Client: The target is the type VI secretion system tube protein Hcp from Planctomycetota: MTRRSKGSKRPPRLVDVRPQRRTITFREERNSIMAVYLKFDSIDGACTDKGYEKWVMASNYNVLGTRQLMTSAGGGAQTSAERTTGSTVLGPIEAVMNTDKSTAKLLAHTFGGKMVKKVEIAETTTVGGKSELNNHFELSDVLLTLIQIGGDGRGNQQTRVLMMPTKIKHKYQEIDPKDGSLKGTVEGEYDSEAKVAK

The starting nanobody is: QVQLQESGGGLVQPGGSLRLSCAASGFTLSRYPMRWYRQAPGEEREFVAFIDAFSSRINYADSVKGRFTISRDNGKNTLYLQMNSLKPEDTAVYFCVAIFSNDNESWGQGTQVTVSS

Where does it sit?

Consultant: Numbering runs sequentially along each chain, not by an antibody scheme. The binder's CDR1 reaches target E132, L182, G51 and E53. CDR2 lies against target L133, H136, K118 and E120, while CDR3 touches target D49, K50 and G129 to S131. All structures and binding outcomes here are computed, with no experiment behind them.

Client: What does S56D/R57F/N104W do?

Consultant: Predicted affinity decreases sharply, and the mutant has no reliable placement. Binder S56 hydrogen-bonds to target E120, so aspartate could repel it, and tryptophan may crowd target G129, where N104 bonds to the backbone. R57 only grazes the target. The three effects cannot be separated.

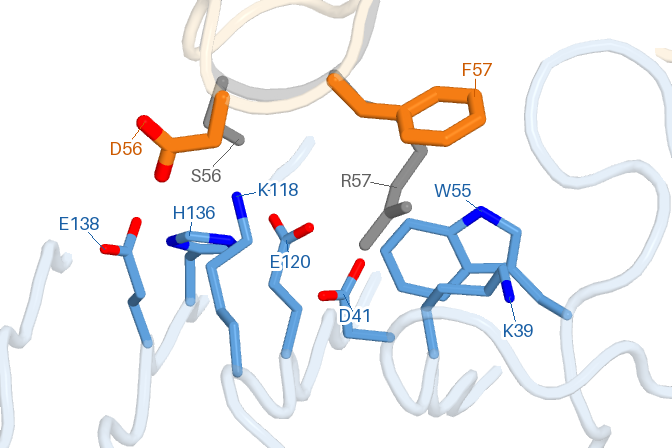
R57F and S56D overlaid on the earlier pose near target W55, K118 and E120, with old side chains gray, new ones orange and target residues blue. In every panel, a dashed line is a polar contact in that particular model; only those that persist from model to model count as bonds in the text.

Client: And R31N/P33E/S56V?

Consultant: The calculation strongly disfavors it, leaving the pose uncertain. Asparagine cannot reproduce binder R31's salt bridge with target E132. P33 rests on target G51, and glutamate there would bring negative charge near target E53. Either could contribute, as could losing S56's bond to target E120.

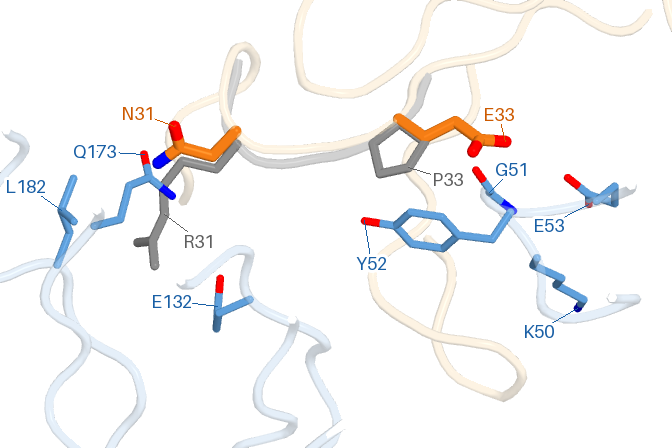
R31N and P33E overlaid on the earlier pose, with target G51, E53, E132 and L182.

Client: What about E105F alone?

Consultant: Predicted affinity decreases steeply, with no dependable pose. Binder E105 in CDR3 forms a salt bridge with target K50. Phenylalanine cannot pair with that charge, so the bridge is probably an important anchor.

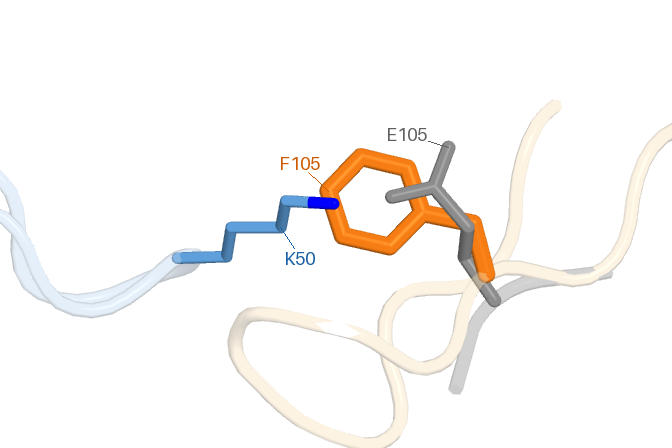
E105F overlaid on the earlier pose beside target K50.

Client: How does F100Y fare?

Consultant: It is heavily disfavored by the calculation and cannot be placed with confidence. Binder F100 leans on target K130 and pairs backbone to backbone with target S131. Tyrosine adds only a hydroxyl, which suggests little room for extra length or polarity.

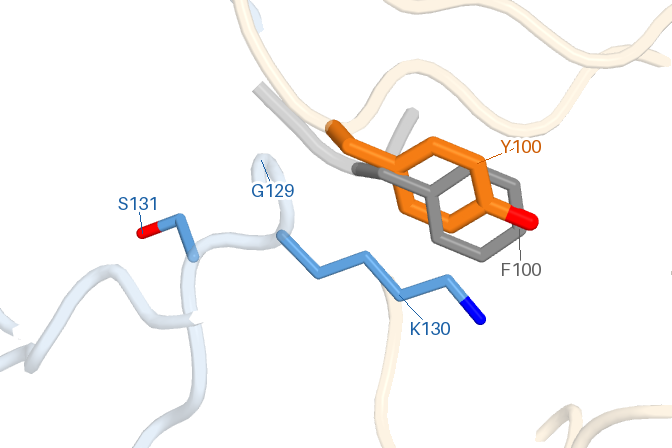
F100Y overlaid on the earlier pose, with target G129, K130 and S131.

Client: And F50Q?

Consultant: Predicted affinity increases, and this becomes the working design. Binder F50 in CDR2 simply rests on target G51, whereas glutamine hydrogen-bonds to its backbone. Glycine leaves its backbone accessible, which plausibly suits an amide. Binder R57 also gains a salt bridge with target D41.

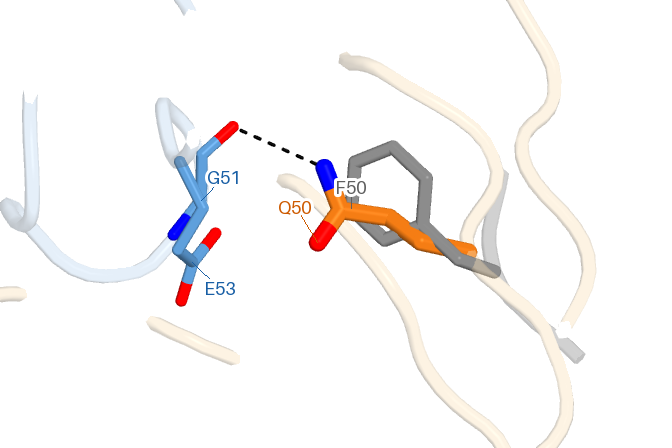
F50Q beside target G51 and E53.

Client: What happens with R35K/D52M/S56V on top of that?

Consultant: The calculation favors it, so all three carry forward. Binder K35 keeps the salt bridge with target E53. D52 sat near the like-charged target E120, while methionine packs against target Y52 and W55. S56, by now only brushing target K118, becomes a valine against target L133 and H136. Binder A53 and F54 gain nonpolar contacts, though N102 loses its bond to target D49. Less repulsion and better packing probably help, but no mutation is isolated.

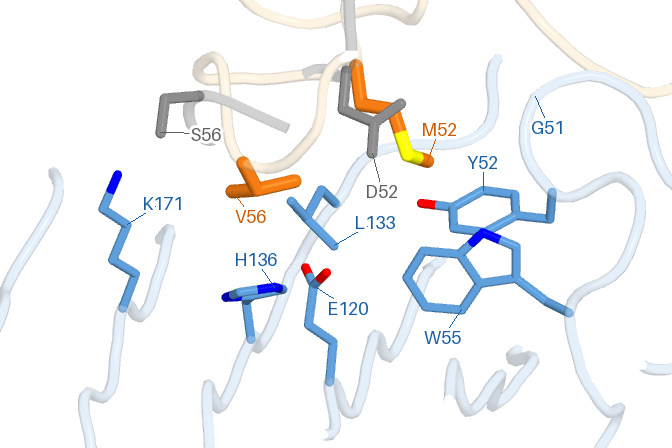
S56V and D52M, with the old binder overlaid on the new pose near target Y52, W55, E120, L133 and H136.

Client: How about Y32N/A53S/R57Y?

Consultant: There is a large decrease in predicted affinity, and no convincing pose. Binder Y32 lies across target K130 and E132, hydrogen-bonding to the latter, and asparagine is much shorter. Serine puts a hydroxyl where A53 meets target L133, and tyrosine cannot keep R57's salt bridges with target D41 and E120.

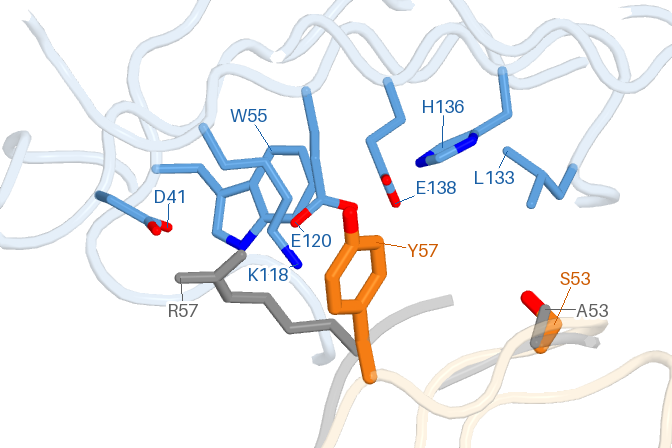
R57Y and A53S overlaid on the earlier pose, with target D41, W55, E120 and L133.

Client: And V56Y/R57K/N102L?

Consultant: This mutant is strongly disfavored by the calculation, its position unresolved. Tyrosine may be too big for binder V56's place against target L133 and H136. Lysine keeps R57's charge with less reach, and leucine removes the N102 amide that bonds to target K50's backbone.

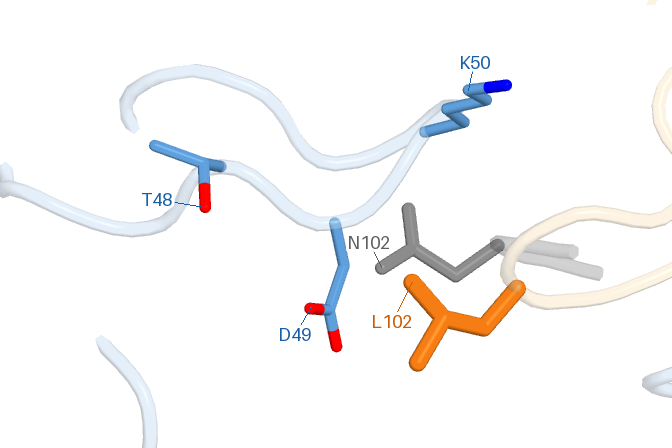
N102L overlaid on the earlier pose, with target T48, D49 and K50.

Client: What of F27N/P33Q/N102Q?

Consultant: Predicted affinity decreases greatly, and no trustworthy complex emerges. Binder F27 hardly meets the target but may support CDR1, as may the rigid P33 against target G51. Glutamine at 102 keeps the amide, though its extra carbon could misalign the bond to target K50.

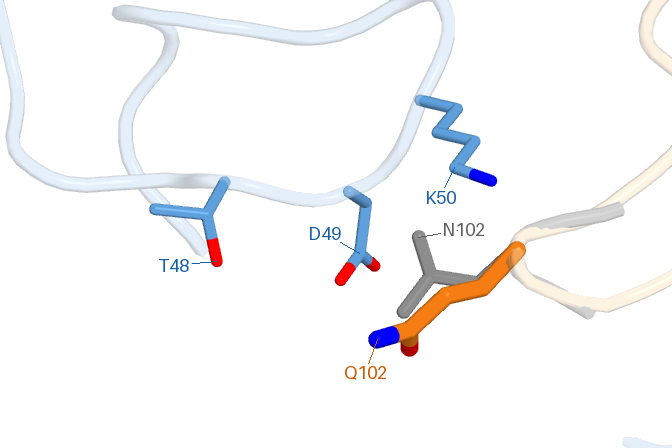
N102Q overlaid on the earlier pose near target D49 and K50.

Client: What does V56L do?

Consultant: The calculation disfavors it. Binder valine touches both target L133 and H136, but leucine keeps only H136. Although F54 gains target K171, it loses target L182, while M52 loses target W55 and A53 loses target L133. The longer side chain seems to nudge CDR2 out of its snug fit.

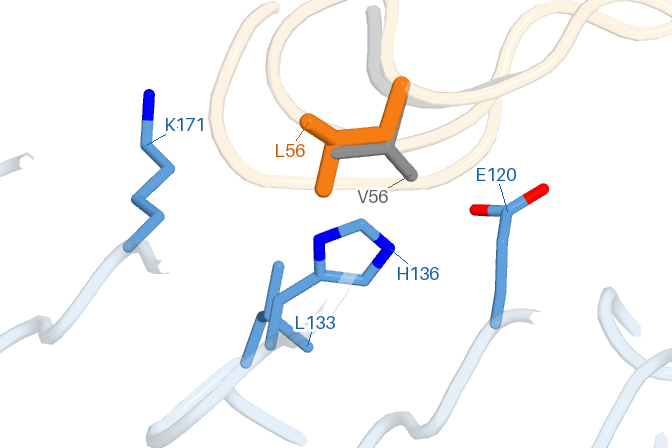
V56L among target E120, L133, H136 and K171.

Client: And F27V/K35R/R57S?

Consultant: Predicted affinity decreases. Binder V27 has no lasting target contact, and R35 still pairs with target E53. Serine at 57 hydrogen-bonds to target E120 but gives up arginine's two salt bridges and its packing on target K39 and W55. CDR2 also loses contacts with target L133 and L182. R57S is a likely contributor, though not isolated.

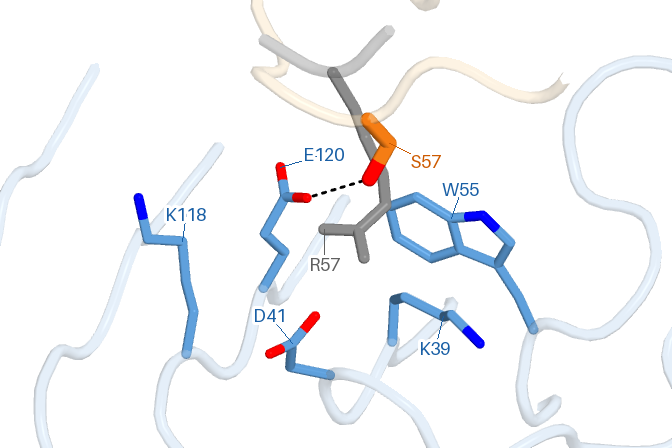
R57S with target K39, D41, W55 and E120.

Client: How does N102S do?

Consultant: It is sharply disfavored by the calculation, with no credible pose. Binder N102 hydrogen-bonds to target K50 through both backbone and side chain. Serine is polar but probably too short to stand in, so asparagine's geometry appears to matter.

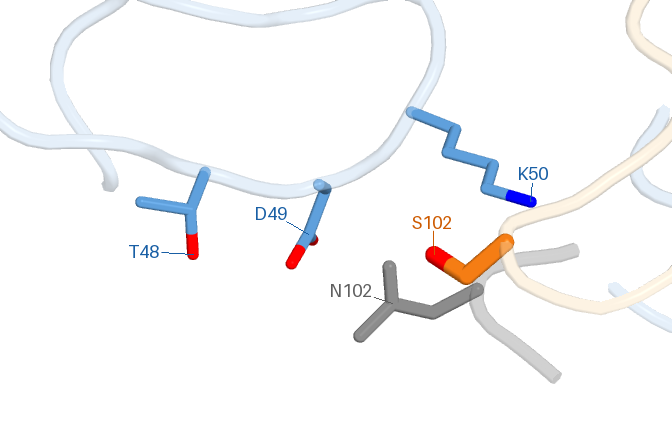
N102S beside target T48, D49 and K50.

Client: And Y32L/F54H/S101I?

Consultant: Predicted affinity decreases by a wide margin, and the placement is unreliable. Leucine lacks binder Y32's hydroxyl for target E132, and isoleucine lacks S101's for target G129's backbone. Histidine is more polar than F54, which sits against target L133, Q173 and L182. Any of these could be responsible.

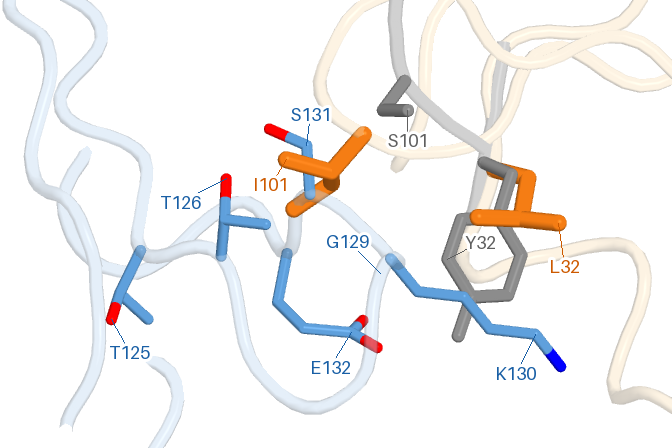
S101I and Y32L overlaid on the earlier pose, with target G129, K130 and E132.

Client: What about S30K/S55D/F100L?

Consultant: The calculation favors this mutant, making it the working design. Binder K30 just grazes target L182, and D55, like the serine before it, makes no steady contact. L100 keeps the backbone pairing with target S131 but leaves target K130, which S101 now packs against. N102 packs on target D49 while losing one of its bonds to target K50. The ring at 100 is evidently dispensable, but these contacts do not clearly explain the gain.

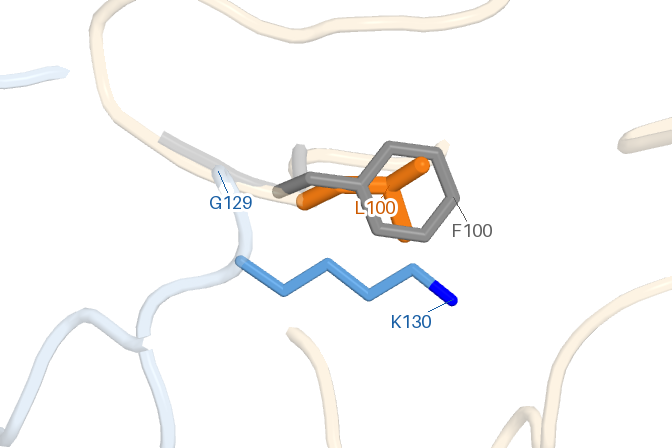
F100L beside target G129 and K130.

Client: And G26F/P33R/K35G?

Consultant: A large decrease in predicted affinity follows, without a settled pose. Glycine at binder 35 removes the salt bridge with target E53. Arginine may crowd P33's spot against target G51, and phenylalanine could strain CDR1 at G26, which only skims target K130.

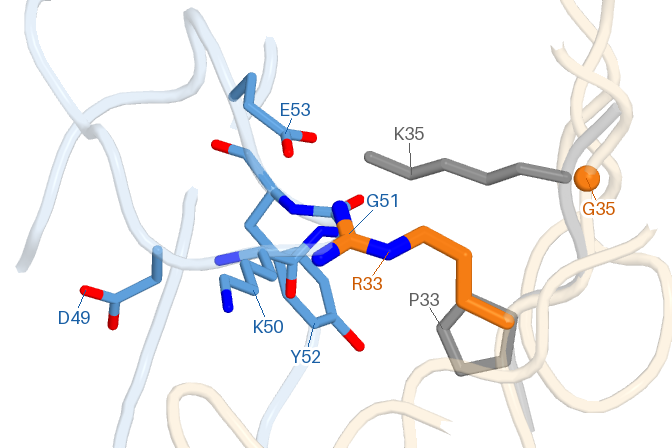
P33R and K35G overlaid on the earlier pose, with target K50, G51 and E53.

Client: What does Y32E do?

Consultant: It is strongly disfavored by the calculation and has no dependable placement. Glutamate might pair with target K130, but it removes the ring lying across target K130 and E132, and likely replaces a hydrogen bond to E132 with repulsion.

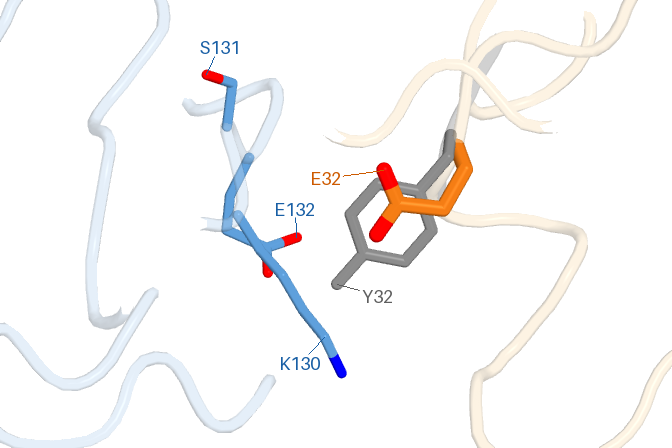
Y32E overlaid on the earlier pose, with target K130, S131 and E132.

Client: And Y32L/M52F/N102T?

Consultant: Predicted affinity decreases steeply, leaving the pose in doubt. Binder Y32's hydroxyl and N102's amide both go, and rigid phenylalanine may fit target Y52 and W55 less well than flexible methionine. The blame cannot be divided.

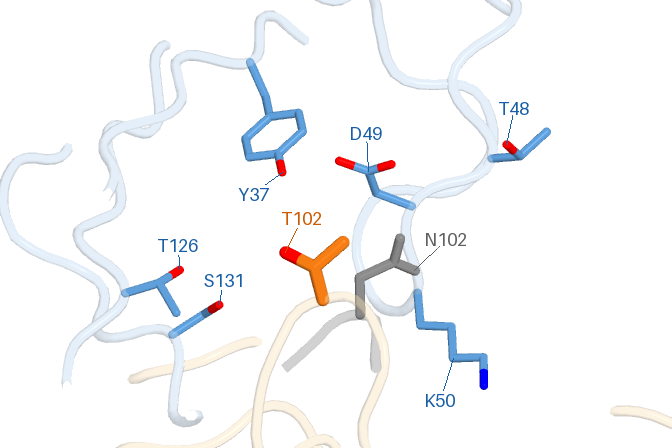
N102T overlaid on the earlier pose near target T48, D49 and K50.

Client: Which design comes out best overall?

Consultant: The one carrying S30K/R35K/F50Q/D52M/S55D/S56V/F100L, with a confidently modelled interface and a large increase in predicted affinity over the start: QVQLQESGGGLVQPGGSLRLSCAASGFTLKRYPMKWYRQAPGEEREFVAQIMAFDVRINYADSVKGRFTISRDNGKNTLYLQMNSLKPEDTAVYFCVAILSNDNESWGQGTQVTVSS

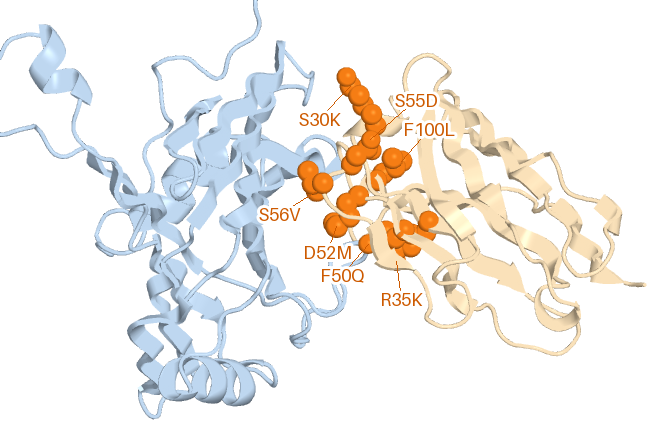
The final complex, target pale blue and binder pale orange, with side chains that differ from the start as orange spheres.

Client: So what does this target want from a binder?

Consultant: The predictions favor polar anchors beside a closely fitted nonpolar patch. Single mutations support binder E105 pairing with target K50, N102 bonding to K50's backbone, Y32 against target K130 and E132, Q50 bonding to target G51, and compact V56 against target L133 and H136.

With less direct evidence, they favor nonpolar M52, A53 and F54 over target Y52, W55, L133 and L182, and positive side chains at binder 31, 35 and 57 facing target E132, E53 and E120. Binder P33 stays against target G51, while L100, S101 and N104 hold the target backbone at G129 and S131.

They disfavor removing the charge at binder 105, shortening 102, enlarging 56, and placing tyrosine at 100 or glutamate at 32. Acidic side chains next to target E120 also look best avoided.